Design review of a nanobody against a Physalacriaceae AMP-binding enzyme domain

The target was an AMP-binding enzyme C-terminal domain-containing protein from Physalacriaceae.

Target sequence: MNTFDPDRAKLSEEVETIIYTHPGQYVREVVVAGVSAGTSRNRHEKLLRAWIVLSKAGEKAGDPAVVDALRRWTERNLVKSKWLHGGIEVVGEFPESSNGKTLRRVLVDDYERRVGVFLKGKL

Starting nanobody, numbered sequentially like the target: QVQLQESGGGLVQAGGSLRLSCAASGSIFPILIMGWYRQAPGKQRELVAHSSIIGIIVYADSVKGRFTISRDNAKNTVYLQMNSLKPEDTAVYYCNAKTRDAGLRLQQYWGQGTQVTVSS

Here is the predicted structure of the unmutated complex.
Amino acid sequence: MNTFDPDRAKLSEEVETIIYTHPGQYVREVVVAGVSAGTSRNRHEKLLRAWIVLSKAGEKAGDPAVVDALRRWTERNLVKSKWLHGGIEVVGEFPESSNGKTLRRVLVDDYERRVGVFLKGKL
Amino acid sequence: QVQLQESGGGLVQAGGSLRLSCAASGSIFPILIMGWYRQAPGKQRELVAHSSIIGIIVYADSVKGRFTISRDNAKNTVYLQMNSLKPEDTAVYYCNAKTRDAGLRLQQYWGQGTQVTVSS
């Protein structure tokens, strides 16, 4: 059906901006993108997921505390349809192309591969 | 390259008011967040207030109710109205802007700073 949705691109930017504005300033870099829900009946449905690179303040606070703080912050400032139901992951660096562009697809593919392995293991 | 031009600092008596302005130029992409940090001698730079392009505003607890940030997205300009100033507000105030580069990474830029001095 639709392979491109400009409203999804603006949604990602909106959520990224909110994450970056948390008063703790925990985040140096953020990417938000849609991921598959991880079941066969939900393959067309996308959930919003965030990947973050921590600031020095975020490193001091620690991954679990930052993830929880950002989840609560986004839920306070966004309607439920825009919540990060796909979760928040801390990474050390973002994958980049040779011209320095962040490769969102690599982040999405890596996550979806990990989820696929987990679900097969439970079967 | 984003360049930030601050204005409006100066000397004021306690209880007085100042209004800071910061205009951003040179950005190819929308500026997502603009705001103000301050640094007093011997202290770490701290957030005062920031405003996002989508209208999210954050204030430091120490300035809530006294300072008001506003933003004109069309002019890429942010304002800080500082009322009921106290000697402890004395600091260099720095404008900060966050935008994307061509690789969609968030980048930040700083102004040169403007001195605010509150005398008792």

Every structure and binding outcome described here came from computation rather than experiment.

Upon I54L in the binder's CDR2, the complex was predicted to form less readily. I54 had packed against target I18, whereas the leucine design had no reliable pose. Leucine is as large as isoleucine but branches farther from the backbone, so shape may have mattered. The starting design remained the reference, the best so far and the base for each new mutation.

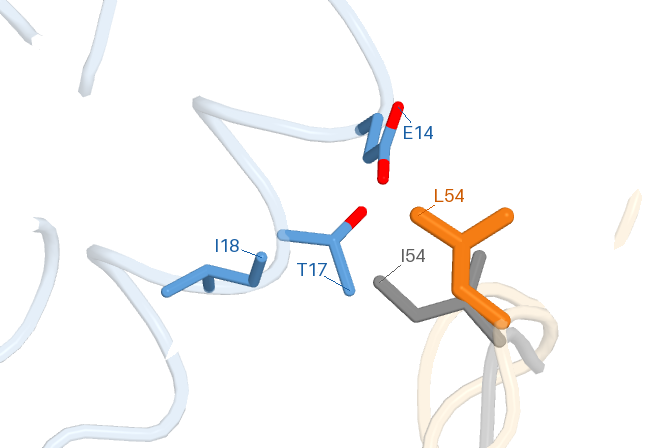
I54L beside target E14, T17 and I18, with the old side chain gray, the new one orange and target residues blue. The close-ups each come from a single predicted structure, whose polar contacts are dashed; only those that persist from model to model count as bonds in the text.

Once I54P and the CDR3 mutation L106I were made together, the modelled interaction was undermined. Binder I54 had rested on target I18 and binder L106 on target Y20, but the new complex could not be placed with confidence. Proline restricts a loop's backbone and isoleucine changes the branching, so either could have been responsible. Neither was kept.

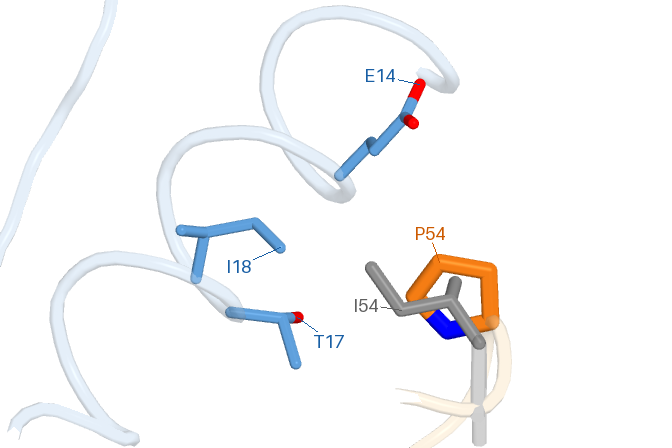
I54P beside target E14, T17 and I18.

Once A102S was introduced in CDR3, the predicted interaction persisted essentially unaltered. Alanine and serine both only grazed target K101, suggesting that the added hydroxyl had little to engage. The reference stayed the same.

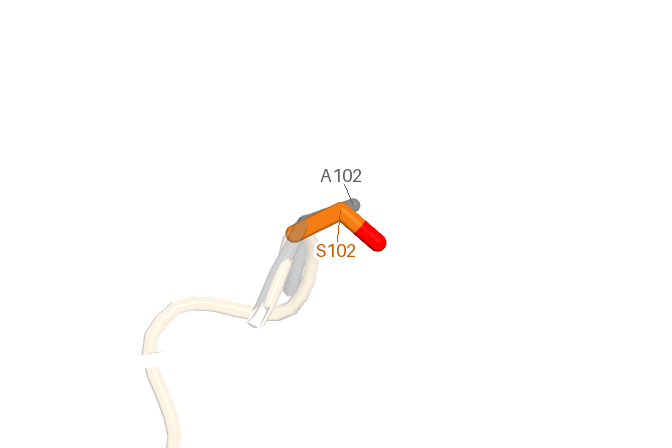
A102S, with no target residue near enough to be drawn.

Following I33V in CDR1, the target was expected to be bound worse than by the reference. Binder I33 had packed against target Y20 and T21, and the valine design gave no dependable pose. Removing one carbon may have loosened a close fit, and isoleucine was retained.

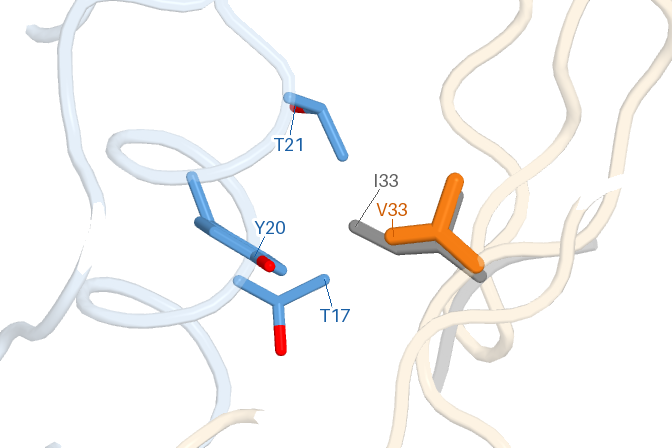
I33V beside target T17, Y20 and T21.

With I54F, the binder was predicted to grip the target far more tightly than the reference did. Where isoleucine had touched target I18, phenylalanine lay against E14 and T17 on the same helix. Binder L32 also gained packing on target E13, binder I33 on target T17, and binder I56 on target N77. A broad, flat ring can cover the carbon portions of polar side chains, which may explain why it succeeded where leucine had not. This design became the reference.

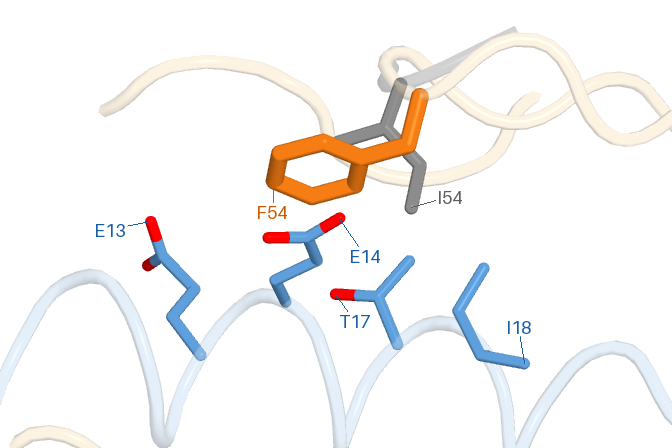
I54F beside target E13, E14, T17 and I18.

In the computational screen, R100Y in CDR3 was predicted to weaken binding severely. Binder R100 had formed salt bridges with target E13 and E16, despite lying near the positive target R104. The tyrosine design had no trustworthy pose, plausibly because a neutral ring could not replace that attraction. It was dropped.

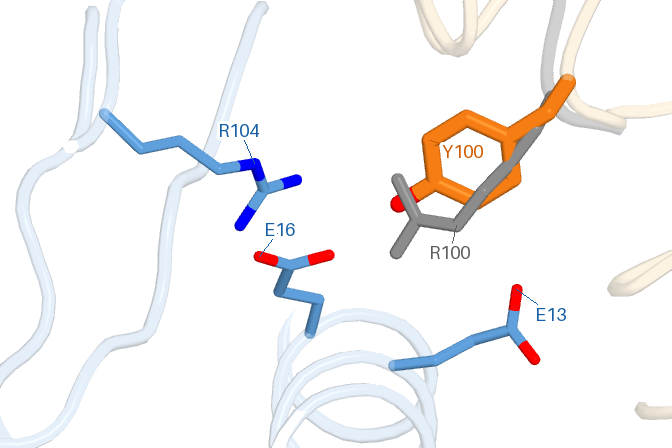
R100Y laid onto the earlier design's pose, with target E13, E16 and R104.

Upon L104K in CDR3, the modelled complex formed more readily. Leucine had scarcely reached target R104, while lysine packed against target K101. Binder R100 lost its salt bridge to target E13 but gained a hydrogen bond to target Y20. Binder G103 regained a backbone hydrogen bond with target T102, present in the starting design, and binder R105 packed on target E29. Two lysines offer no charge attraction, so the benefit may have come from how the whole loop settled. L104K was carried forward.

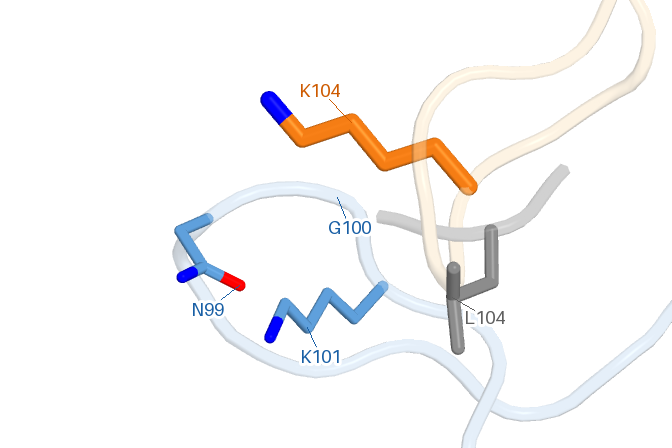
L104K beside target N99, G100 and K101.

Once L32F was made in CDR1, the predicted interaction was badly undermined. Binder L32 had packed on target E13, and with phenylalanine no convincing pose emerged. The rigid ring may have been too bulky for this spot, so leucine stayed.

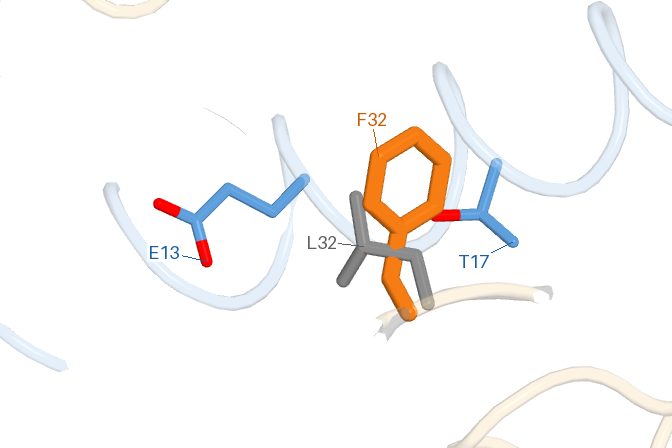
L32F beside target E13 and T17.

Once F54Q and R105Y were introduced together, the computed interaction weakened. Binder Q54 still packed on target E14 and T17 but no longer on E13. Position 105 traded packing on target E29 and a salt bridge with target E96 for packing on target T102 and R104. The hydrogen bonds from binder R100 to target Y20 and from binder G103 to target T102 disappeared. New contacts of binder L47, K98 and R100, with target Q25, Y20 and E13 respectively, evidently did not compensate. The cost could not be assigned to either mutation, and both were discarded.

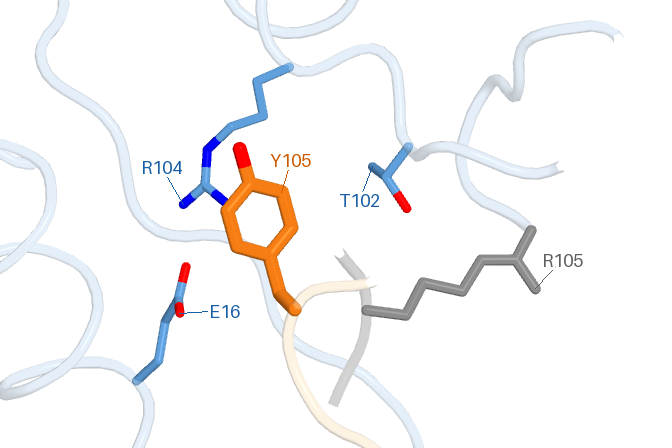
R105Y with the old binder laid onto the new pose, beside target E16, T102 and R104.

Following L32K, the target was predicted to be bound worse than by the reference. Lysine replaced leucine's packing on target E13 with a salt bridge, and binder L47, K98 and R100 picked up packing contacts. However, binder F54 lost contact with target E13, and binder R100 lost both its salt bridge to target E16 and its hydrogen bond to target Y20. The new charge pair seemed to come at the expense of more useful neighboring contacts, and it was not kept.

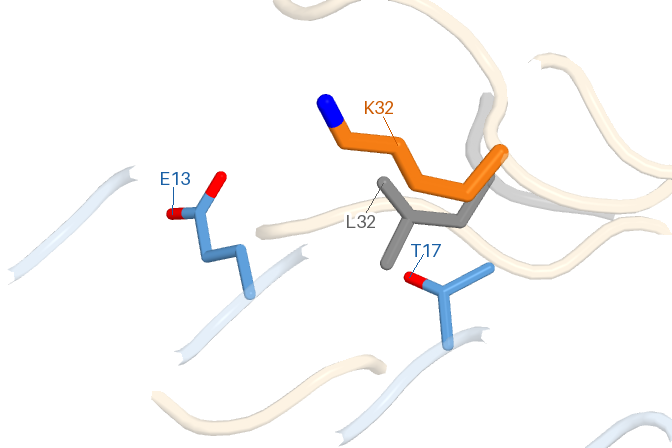
L32K beside target E13 and T17.

With H50W in CDR2, the binder was expected to grip far more loosely than the reference. Binder H50 had packed on target T21 and hydrogen bonded to its backbone. The tryptophan design yielded no reliable pose, probably because the larger ring could not fit while preserving that bond. Histidine stayed.

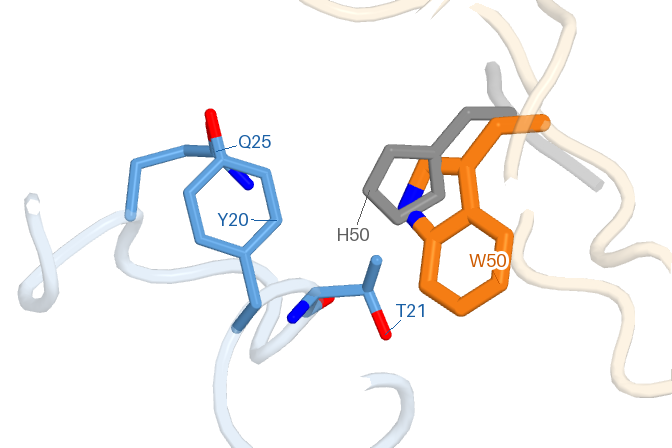
H50W beside target Y20, T21 and Q25.

In the screen, I33Y was predicted to weaken binding greatly, and it was set aside. Binder I33 had nestled against target T17, Y20 and T21, but the tyrosine design could not be positioned confidently. Since the smaller valine had also done worse, this site appeared closely matched to isoleucine.

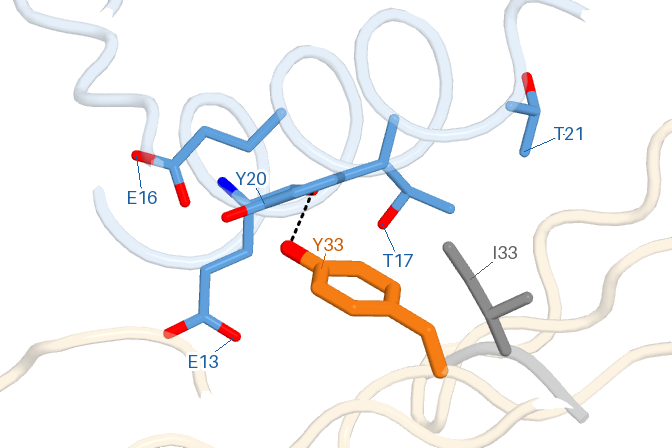
I33Y beside target E13, E16, T17, Y20 and T21.

Upon L106S, the complex was predicted to form far less readily. Binder L106 had packed against target Y20, and no dependable pose was found with serine. A short, polar side chain probably could not supply the same hydrophobic cover for the tyrosine, so leucine was retained.

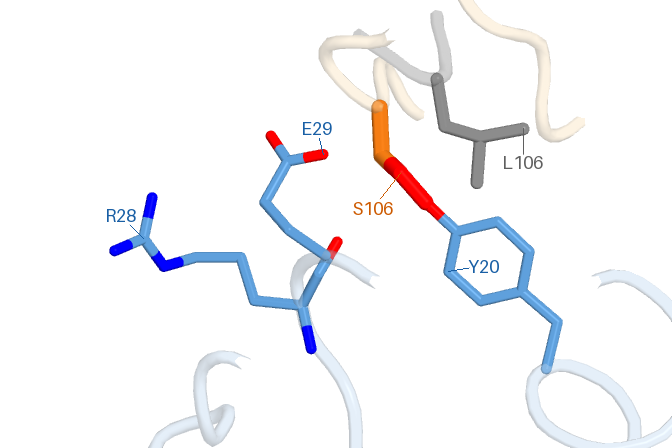
L106S beside target Y20, R28 and E29.

Once F54Y and G103D were made together, the modelled interaction was preserved at about the level of the reference. Binder Y54 kept the ring's packing on target E13, E14 and T17 and added a hydrogen bond to E13. Binder D103 packed on target K101 in place of glycine's backbone bond with target T102. Binder R105 gave up packing on target E29 and gained a hydrogen bond to the backbone of target G100. The mutations may each have been neutral or may have offset one another, and the reference did not change.

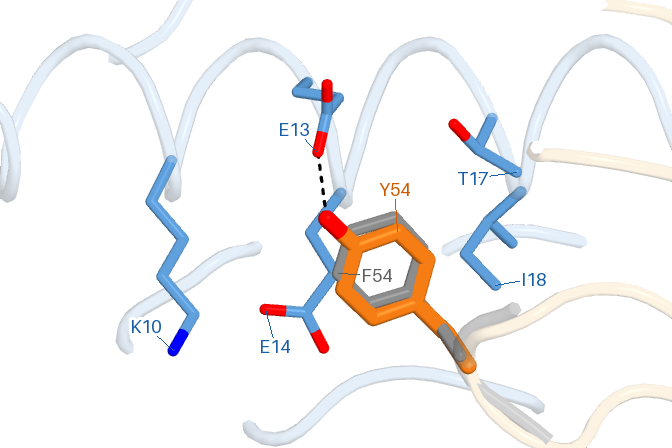
F54Y beside target K10, E13, E14, T17 and I18.

Once L32Q was introduced, the predicted interaction weakened. Instead of packing on target E13 as leucine had, glutamine hydrogen bonded to it and packed on target T17. As with lysine, binder F54 lost its contact with target E13 and binder R100 its bond to target Y20. Leucine stayed, apparently because a medium-sized nonpolar side chain best accommodated those neighbors.

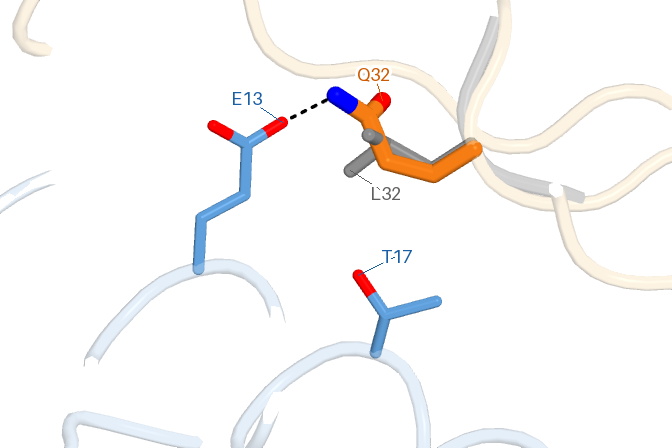
L32Q beside target E13 and T17.

Following I56V in CDR2 and A102G in CDR3, the target was expected to be bound better than by the reference. Binder V56 packed on target I18, T21 and N77, just as isoleucine had. Binder G102 made no lasting contact where alanine had brushed target K101. These contacts did not explain the gain, and neither mutation was tested alone. Both entered the new reference.

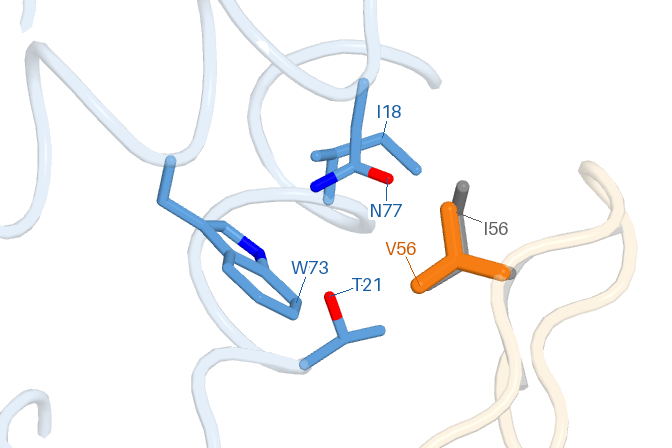
I56V beside target I18, T21, W73 and N77.

With R100Y made on this reference, the binder was predicted to grip far more loosely. Arginine had formed a salt bridge with target E16 and a hydrogen bond with target Y20. Tyrosine packed on target E13 and hydrogen bonded to E16, but the pose shifted, separating binder L32 from target E13 and breaking the bond between binder G103 and target T102. The repeated loss suggested that arginine's charge and reach helped hold the pose, and it was retained.

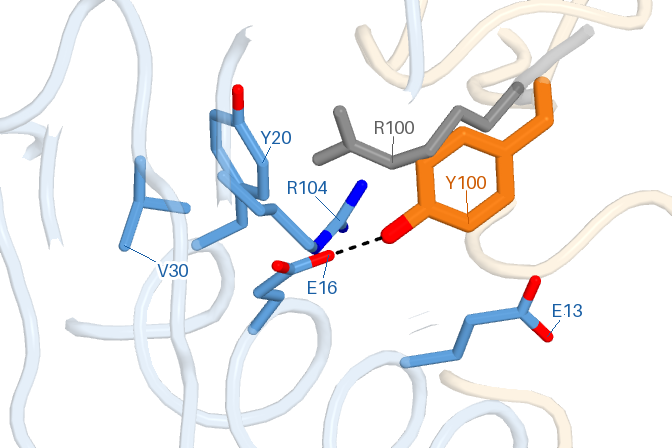
R100Y beside target E13, E16, Y20, V30 and R104.

The best design overall carried I54F, I56V, A102G and L104K. It was predicted to bind far better than the starting nanobody, with a confidently modelled interface.

Final sequence: QVQLQESGGGLVQAGGSLRLSCAASGSIFPILIMGWYRQAPGKQRELVAHSSIFGVIVYADSVKGRFTISRDNAKNTVYLQMNSLKPEDTAVYYCNAKTRDGGKRLQQYWGQGTQVTVSS

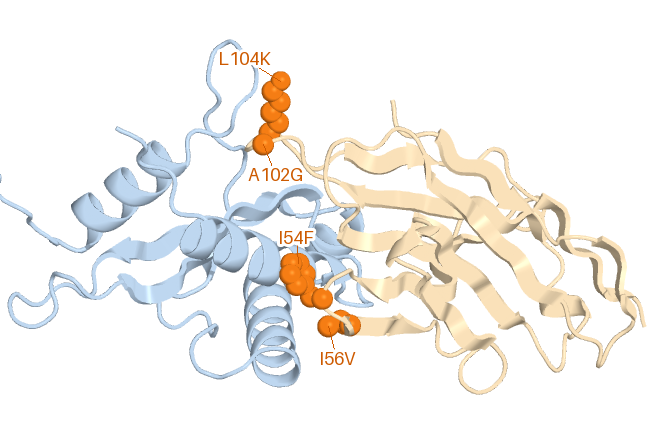
The final complex, with the target pale blue, the binder pale orange and side chains that differ from the start as orange spheres.

The predictions favored a binder that covered the target helix from E13 to T21 with closely fitted side chains. That meant an aromatic ring at binder position 54 over target E13, E14 and T17, leucine at 32 against target E13, isoleucine at 33 against target T17, Y20 and T21, and leucine at 106 on target Y20. Binder V56 and V58 extended the packing toward target N77, P23 and W73.

The favored polar anchors were binder H50 at the backbone of target T21 and binder R100 at target E16 and Y20. Lysine was preferred to leucine at binder 104, although it kept no clear contact in the final model. That model also paired binder R105 with target E96, binder G103 with target T102 and framework Y37 with target Q25, but their individual value was never isolated. The predictions argued against large rings at binder positions 32, 33, 50 and 100, against shrinking 33 or 106, and against polar replacements at 32 that engaged target E13 while displacing neighboring contacts.